Student: The target is bacterial ribosomal RNA large subunit methyltransferase E: MSRFVLKDTYFKKAKQDGYRARSAYKLKEIQTRFRLIKKGDRVLDLGCAPGSFLQVLSGIVGPGGYVVGIDVLPTQPLPFRNVVALTCNILDPGLGELLASHAPHGFDAVTCDISPNLSGIKEVDDKNIRDVYDAVRQVVAANLKKEGGFAMKSFFSENLKGIQDDLKGMFKAVSIFKPVASRSVSSEIYLVCTGKK

The starting design is a nanobody: QWQLVESGGGLVQAGGSLRLSCTASGFTFDIPTMGWYRQTAGNEREWVAAIAYNGFANYADSVKGRFTISRDNAKNTVYLQMNSLKPEDTAVYYCAAYVVRGGLPTSIKKYWGQGTPVTVSS

The two are predicted to dock like this:
């Protein structure tokens, strides 16, 4: 019982509400705070497995919108006609043409919940965070419409300032947001960007 | 050995209709997206339409409202219903399949059919 008090209450709430993971609530908080995504939008979700962001995004965009998920891991099928999950690497040279076939004018928003492997060794973790950012940045630059919104999982690290500054070159506004649904002991944050230039 | 075989092209008067089909065979992996491109002499292939495995379709602006893409996953066949055809729609139409090849990591490769000519006379 003593260790049960440390158990993630959002994990239990996710099961009750039919979400595949607690991260659903992180995206709900981001959407409430920033209104990043509108009804009718086309949205690209990077690191979509097991599908919790897809569940939330499907509801936000509605039947007139469309959500494309990308993960190296397969995503269990979802019962939504406005969602497609594709099993592929975001660095695949064929991805650009595939995404263009799903969104010929680009996406209105990109969400990213990819987590780098964090070893606890500062130099290794800083490199892994930067490598994930660099990969995601290429996809965002190529696939997000002008004026589009972007939300990305990141971490308090020495990389954070550099990543923020790079994103300020690409977006009109960049905010740091710590969801209540995030574990309090985690250095996890979200970078929320609006107004792609 | 994989194959993409198009059919249904031909000569039609402006305002008429044609239905193209493309059957995929010999692929041992999922085909998450199939589509159509077209090409006129001296030009690059132009994307026309695509359809995901769940039936969600997308169209180039030049054909939206006139063309309808559909797929029958049981037959591995994609269709392009072309209505209200214009002389500008004259081209060789190519079927395309985006195949996700197995292994870790997975890889995406685009495959082409041999093309089916469509001529729209005024």
């Amino acid at each position: 019982m003593s260790r049960f008090v440390l158990k993630d209450t959002y994990f239990k709430k996710a099961k009750q509400d039919g979400y595949r993971a607690r991260s659903a609530y992180k995206l709900k908080e981001i959407q409430t705070r920033f209104r990043l995504i509108k009804k009718g939008d086309r949205v690209l979700d990077l690191g979509c497995a097991p599908g919790s962001f897809l569940q939330v995004l499907s509801g936000i965009v509605g039947p007139g919108g469309y959500v494309v998920g990308i993960d190296v891991l397969p995503t269990q099928p979802l019962p939504f006609r406005n969602v497609v999950a594709l099993t592929c690497n975001i660095l695949d040279p064929g991805l650009g043409e595939l995404l263009a076939s799903h969104a010929p004018h680009g996406f209105d928003a990109v969400t990213c919940d990819i987590s780098p492997n964090l070893s606890g060794i500062k130099e290794v973790d800083d490199k892994n965070i930067r490598d994930v950012y660099d990969a995601v940045r290429q996809v965002v630059a190529a696939n997000l419409k002008k004026e589009g919104g972007f939300a990305m999982k990141s971490f308090f690290s020495e990389n954070l300032k550099g990543i923020q500054d790079d994103l300020k070159g690409m977006f009109k506004a960049v905010s740091i947001f710590k969801p209540v649904a995030s574990r309090s002991v985690s250095s996890e944050i979200y970078l929320v960007c609006t107004g792609k230039k | 050995q994989w194959q993409l075989v198009e059919s249904g092209g031909g000569l039609v008067q402006a305002g008429g209709s044609l239905r193209l089909s493309c059957t995929a065979s010999g692929f041992t992996f999922d085909i998450p997206t199939m589509g159509w491109y077209r090409q006129t002499a001296g030009n690059e292939r132009e994307w026309v339409a695509a359809i995901a495995y769940n039936g969600f379709a997308n169209y180039a602006d030049s054909v939206k409202g006139r063309f309808t893409i559909s797929r029958d996953n049981a037959k591995n066949t994609v269709y392009l219903q072309m209505n209200s055809l214009k002389p500008e729609d004259t081209a060789v139409y190519y079927c395309a399949a985006y195949v996700v090849r197995g292994g870790l990591p997975t890889s995406i490769k685009k495959y082409w059919g041999q093309g089916t000519p469509v001529t729209v006379s005024s």

How does it sit on the target?

Tutor: Every structure and outcome here reflects a prediction model's view of the interface, and none is a laboratory measurement. Numbering runs sequentially along each chain, without an antibody scheme.

The nanobody covers a helix and the neighbouring strands and loops. In CDR3, Ile108 nestles among the target's Cys88, Asp92, Gly94, Leu95 and Leu98, Tyr98 lies against target Glu97 and Leu98, and Lys110 forms a salt bridge with that glutamate. Thr33 of CDR1 also meets the helix. CDR2 stretches from the strands to the helix's end, where framework residues Trp47 and Asp61 reach the target's Pro104 and His105, respectively.

Student: What happens with p.Thr33Asp in CDR1 and p.Phe56Leu in CDR2 together?

Tutor: Predicted affinity falls sharply. Originally, Thr33 touches target Leu98 and hydrogen-bonds to His102, while Phe56 rests against the target's Tyr66. The mutant cannot be placed with confidence. Burying a charge beside leucine could be costly, as could losing an aromatic ring, but this pair doesn't separate the effects. The start remains the working design.

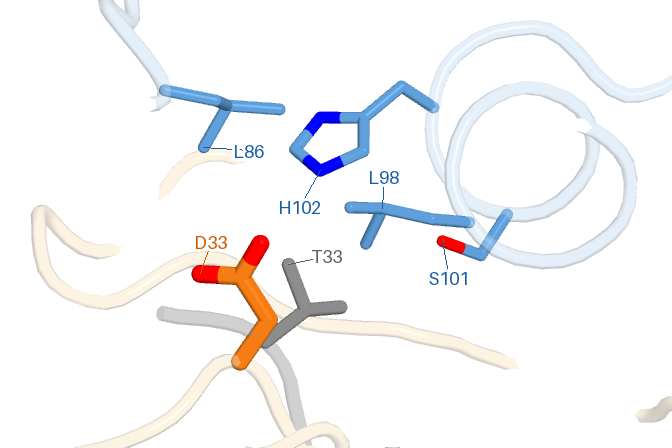
The p.Thr33Asp mutation laid onto the earlier pose, with the old side chain gray, the new one orange, and target Leu86, Leu98, Ser101 and His102 blue. Each close-up shows one of several predicted models, with close polar atoms joined by dashes; the description keeps to bonds found in a majority of the models.

Student: What about p.Ile108Ser in CDR3?

Tutor: This mutant is far less likely to bind, by the model. Isoleucine fills a largely nonpolar patch around the target's Cys88, Leu95 and Leu98, and its backbone hydrogen-bonds to target Asp92. With serine, no reliable arrangement emerges. A small polar side chain probably leaves that patch unfilled.

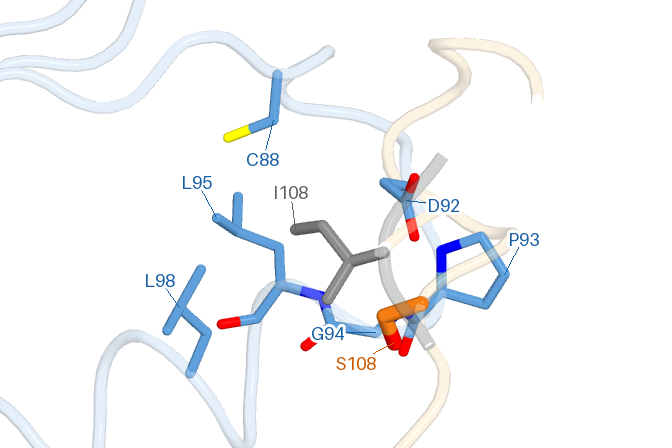
The p.Ile108Ser mutation on the earlier pose, among target Cys88, Asp92, Gly94, Leu95 and Leu98.

Student: And p.Val100Ile, in the same loop?

Tutor: Predicted affinity rises. Valine only grazes the target's Thr87, whereas isoleucine settles against both Thr87 and Cys88. The extra carbon seems to close a gap while preserving the branched, nonpolar shape. Ile100 enters the working design.

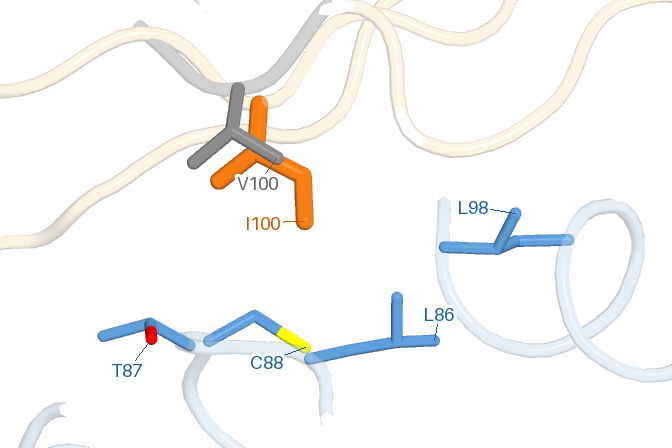
The p.Val100Ile mutation beside target Leu86, Thr87, Cys88 and Leu98.

Student: How does p.Phe56Tyr fare?

Tutor: It is predicted to impair binding severely. The ring still meets target Tyr66, and it adds contact with Asn82 and a hydrogen bond to the backbone of Gly65. However, the binder's Tyr53 loses its hold on target Val84 and Ala85. Accommodating the hydroxyl may displace CDR2, so a new hydrogen bond need not be a net gain. Phe56 stays.

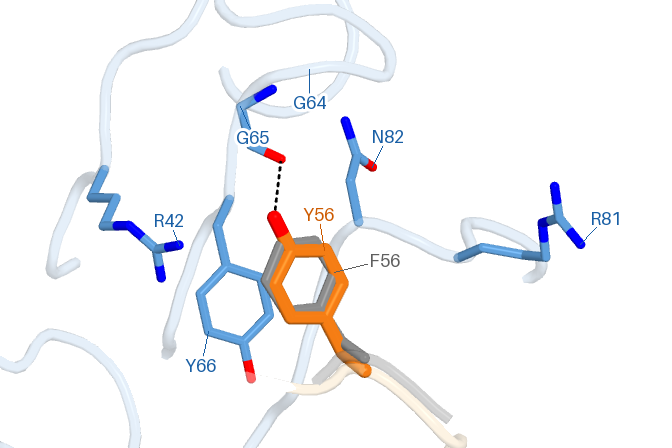
The p.Phe56Tyr mutation near target Gly65, Tyr66 and Asn82.

Student: What does p.Ser107Tyr do in CDR3?

Tutor: Predicted affinity falls. Serine only brushes the target's Asp92, and tyrosine does no more despite its size. The contacts don't explain the drop, and serine is retained.

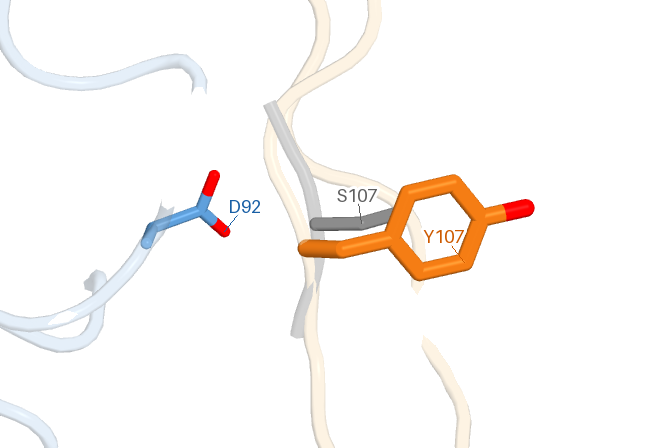
The p.Ser107Tyr mutation beside target Asp92.

Student: Suppose p.Thr33Gly comes with p.Asn54Ser in CDR2?

Tutor: By the model, binding becomes much less likely. In the working design, Thr33 engages the target helix, and Asn54 hydrogen-bonds to the backbone of target Arg81 and Val83. The mutant has no dependable placement. Glycine removes the side chain that meets the helix, and serine may be too short to reach that backbone. Either or both could be responsible, and neither is kept.

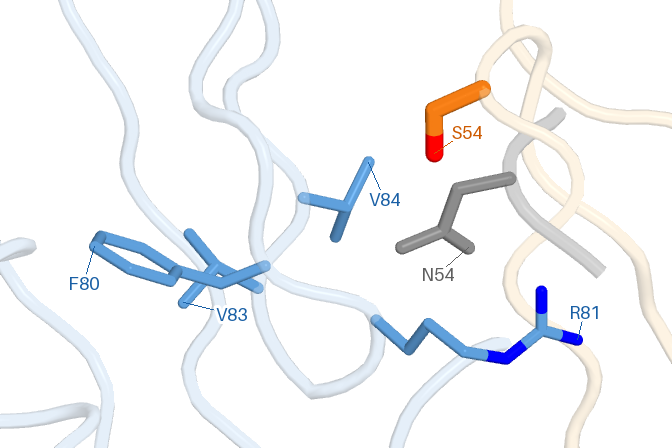
The p.Asn54Ser mutation near target Phe80, Arg81, Val83 and Val84.

Student: And p.Asn58Asp in CDR2 with p.Ile108Val?

Tutor: Predicted affinity drops steeply. The binder's Asn58 hydrogen-bonds to target Arg42 and the backbone of Ser101 and His102, while Ile108 occupies the nonpolar patch. The model cannot settle on a pose for the mutant. Aspartate lacks the amide's hydrogen-bond donor, and valine fills less space, but their separate costs are unknown.

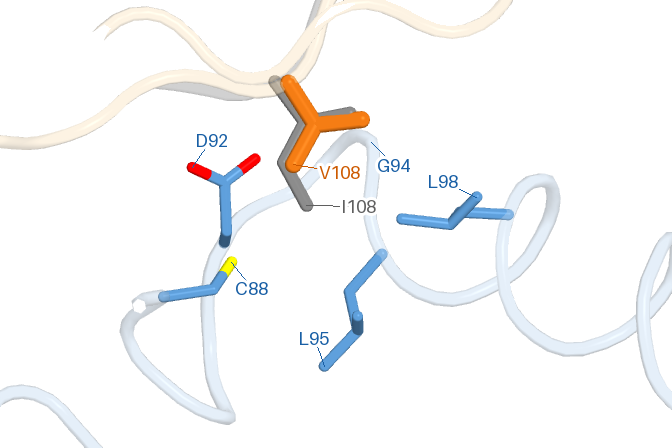
The p.Ile108Val mutation among target Cys88, Asp92, Gly94, Leu95 and Leu98.

Student: What comes of p.Tyr53Gln in CDR2?

Tutor: Predicted affinity is about unchanged. Tyrosine leans on the target's Val84 and hydrogen-bonds to the backbone of Ala85, while glutamine makes no lasting contact. Those interactions apparently contribute little overall. With no clear gain, the working design keeps Tyr53.

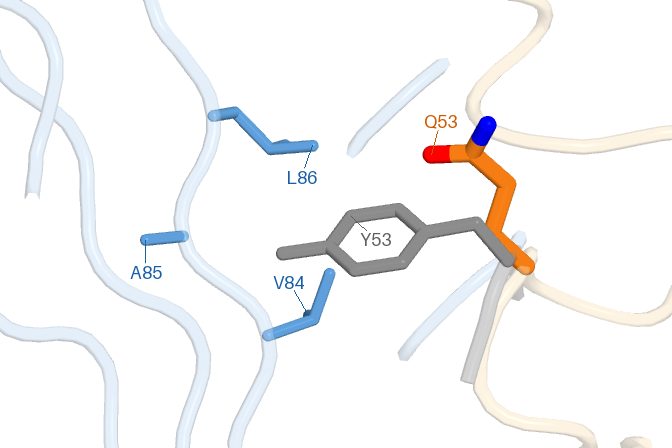
The p.Tyr53Gln mutation beside target Val84, Ala85 and Leu86.

Student: How about p.Asn58Phe?

Tutor: That is predicted to impair binding greatly. Besides making its hydrogen bonds, asparagine fits against target His102 and Pro104. With phenylalanine, the nanobody's position becomes uncertain. The ring cannot replace those bonds and may be too bulky, which suggests that this site suits a compact polar group.

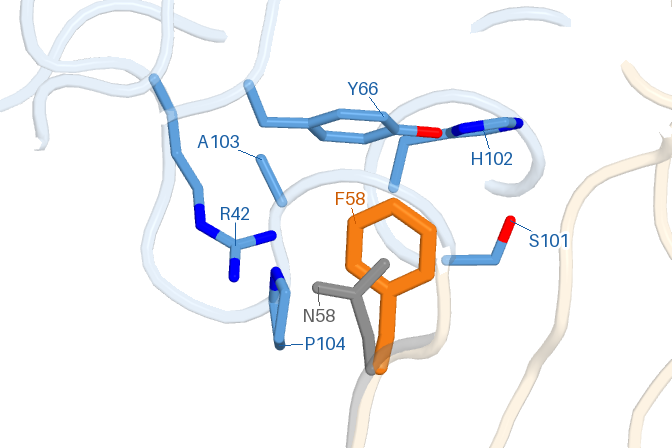
The p.Asn58Phe mutation on the earlier pose, near target Arg42, Ser101, His102 and Pro104.

Student: What does the model make of p.Tyr53Arg?

Tutor: The mutant is about as likely to bind as the working design, by the model. Arginine gives up tyrosine's strand contacts and only skims target Ala85, while the binder's Ile100 loses contact with target Thr87. Tyr53 stays, but its position looks tolerant. That also suggests its lost contacts alone don't explain the result for p.Phe56Tyr.

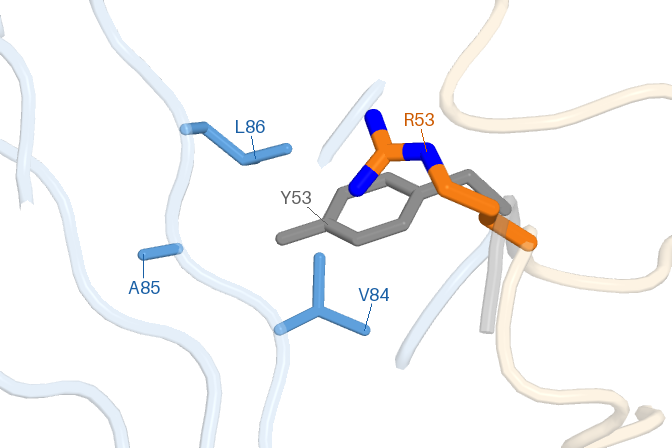
The p.Tyr53Arg mutation next to target Val84, Ala85 and Leu86.

Student: And p.Ser107Pro?

Tutor: It lowers predicted affinity. Proline, like serine, scarcely reaches target Asp92. The binder's Lys110 gains close contact with target Glu97, but Ile108 loses its contact with target Gly94. Since tyrosine also fares worse here, serine may help by letting the loop adopt a suitable shape.

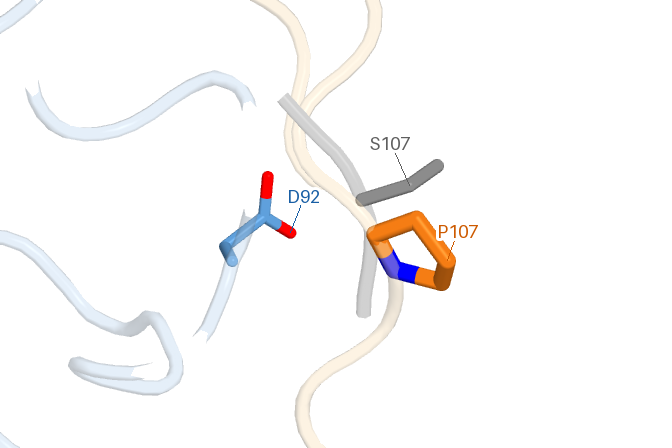
The p.Ser107Pro mutation near target Asp92.

Student: What follows from p.Tyr98Phe in CDR3?

Tutor: It is predicted to improve binding. Both rings lie against the target's Glu97 and Leu98, and the binder's Lys110 now also presses against that glutamate. The hydroxyl appears unnecessary, and removing it may reduce the cost of shedding water at the helix. Phe98 joins Ile100 in the working design.

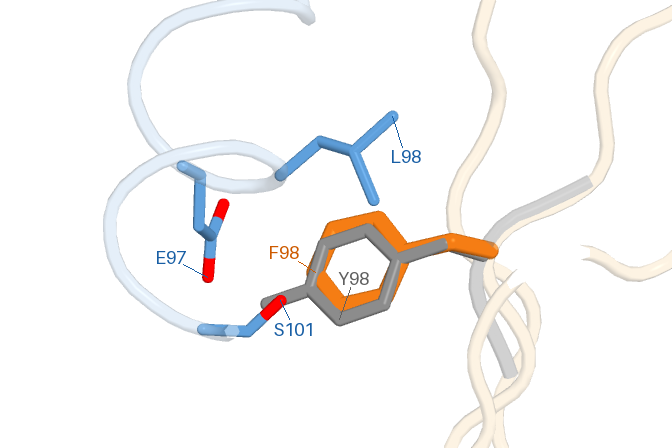
The p.Tyr98Phe mutation beside target Glu97, Leu98 and Ser101.

Student: How does p.Ile100Tyr compare?

Tutor: This mutant is less likely to bind, by the model. Tyrosine keeps isoleucine's contacts with target Thr87 and Cys88 and extends to Leu86 and Leu98. Elsewhere, binder Thr33 and Phe56 gain packing against target His102 and Asn82, respectively. Yet binder Pro32 leaves target Leu86, and binder Asn54 and Asn58 lose their hydrogen bonds to the backbone of target Arg81 and Ser101. The larger ring may shift the whole fit, so Ile100 stays.

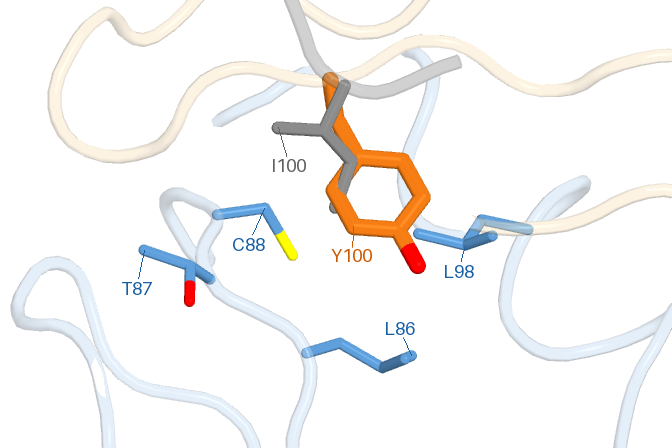
The p.Ile100Tyr mutation among target Leu86, Thr87, Cys88 and Leu98.

Student: What about p.Pro32Ala in CDR1?

Tutor: Predicted affinity goes up. Proline touches the target's Leu86, and alanine has no persistent contact, but the binder's neighbouring Thr33 now fits closely against target His102. Releasing proline's backbone constraint may let CDR1 settle more comfortably. Ala32 is carried forward.

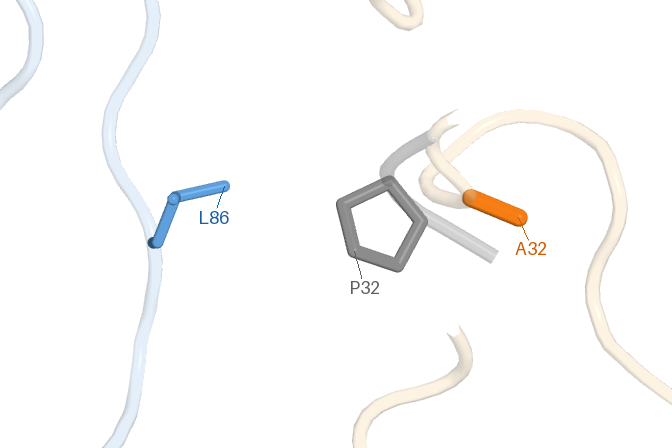
The p.Pro32Ala mutation beside target Leu86.

Student: And p.Phe98Trp?

Tutor: Predicted affinity holds roughly steady. Tryptophan covers target Glu97 and Leu98 as phenylalanine does, and also reaches Ser101. There seems to be room for a larger ring but little reward, so the working design keeps Phe98.

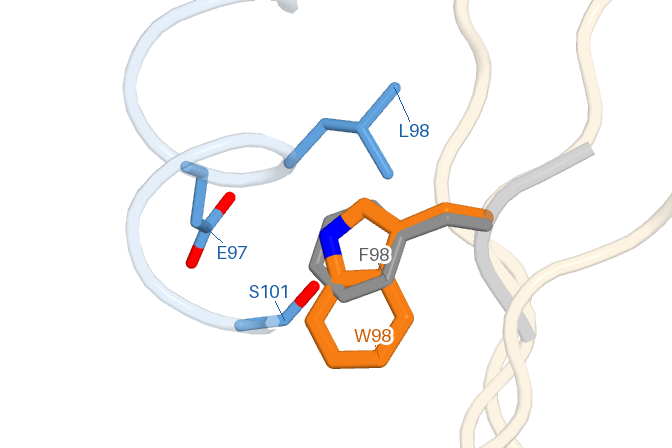
The p.Phe98Trp mutation near target Glu97, Leu98 and Ser101.

Student: What happens when p.Asp30Ser in CDR1 accompanies p.Ala57Pro in CDR2?

Tutor: Together they make binding more likely, by the model. Neither position has a stable target contact before or after, and the binder's Asn58 loses its hydrogen bond to the backbone of target Ser101, so the contacts don't account for the gain. Altered charge or loop stiffness might matter, but neither mutation can be credited alone. Both enter the working design.

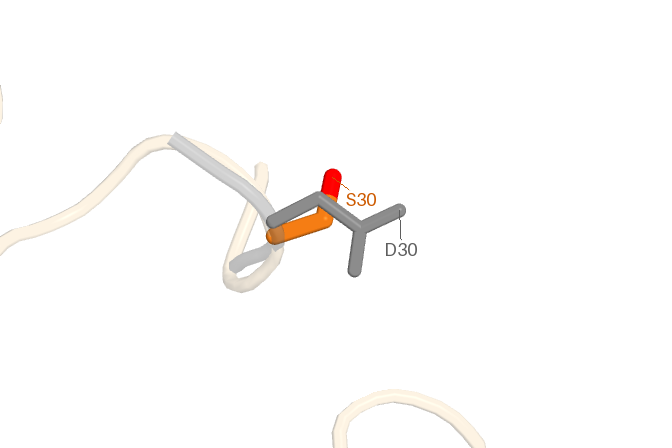
The p.Asp30Ser mutation, with no target residue close enough to be drawn.

Student: What does p.Phe56Leu do by itself?

Tutor: Predicted affinity falls a long way. Leucine still touches target Tyr66, as phenylalanine does, so simply keeping the contact isn't enough. A flat aromatic face probably fits there better than a branched side chain. This mutation could also explain the earlier paired result, leaving the effect of p.Thr33Asp unresolved.

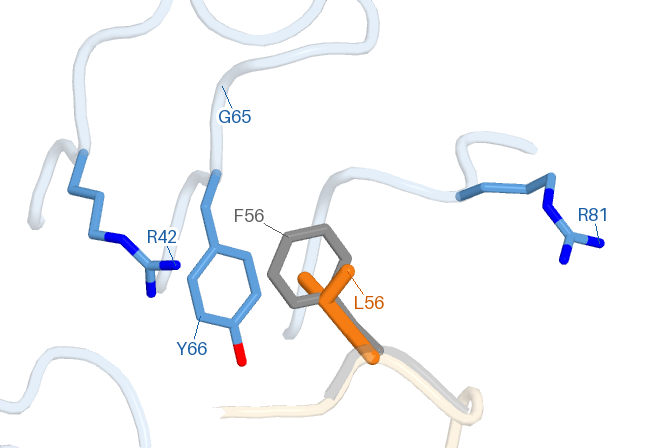
The p.Phe56Leu mutation near target Arg42, Gly65, Tyr66 and Arg81.

Student: Which design ranks highest overall?

Tutor: The one combining p.Asp30Ser, p.Pro32Ala, p.Ala57Pro, p.Tyr98Phe and p.Val100Ile. Its predicted affinity is far above the start's, and its interface is modelled with confidence. Its sequence is: QWQLVESGGGLVQAGGSLRLSCTASGFTFSIATMGWYRQTAGNEREWVAAIAYNGFPNYADSVKGRFTISRDNAKNTVYLQMNSLKPEDTAVYYCAAFVIRGGLPTSIKKYWGQGTPVTVSS

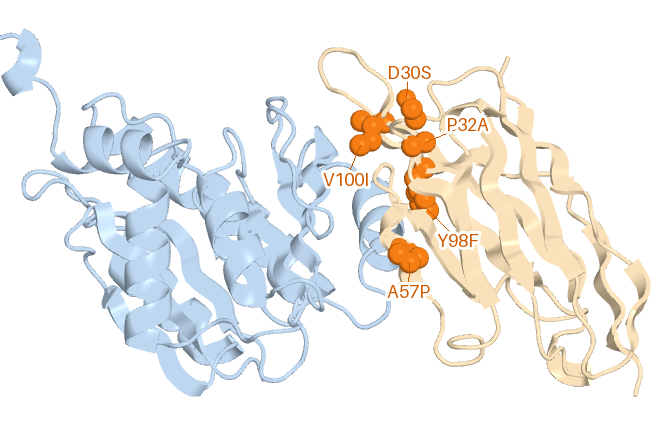
The whole final complex, with the target pale blue, the binder pale orange and the side chains that differ from the start as orange spheres.

Student: What does this target want from a binder?

Tutor: The predictions favor closely fitted nonpolar side chains in CDR3: Ile108 in the patch around target Leu95 and Leu98, Ile100 against target Thr87 and Cys88, and phenylalanine or tryptophan at binder position 98 over the helix. In CDR2, they favor the plain aromatic ring of Phe56 against target Tyr66 and the compact amide of Asn58 between target Arg42 and the helix's end.

The binder's Thr33, Asn54, Asp61 and Lys110 supply further polar contacts, and its Trp47 and Ala50 rest against target Ser101, though no mutant isolates their contributions. Around this core, the predictions favor Ala32, Ser107, and Ser30 together with Pro57, while position 53 accepts glutamine or arginine as well as tyrosine.

The binder substitutions to avoid, by the model, are serine at 108, phenylalanine at 58, leucine or tyrosine at 56, tyrosine at 100, and tyrosine or proline at 107. Across these mutants, a side chain's fit appears to matter more than how much of the target it touches.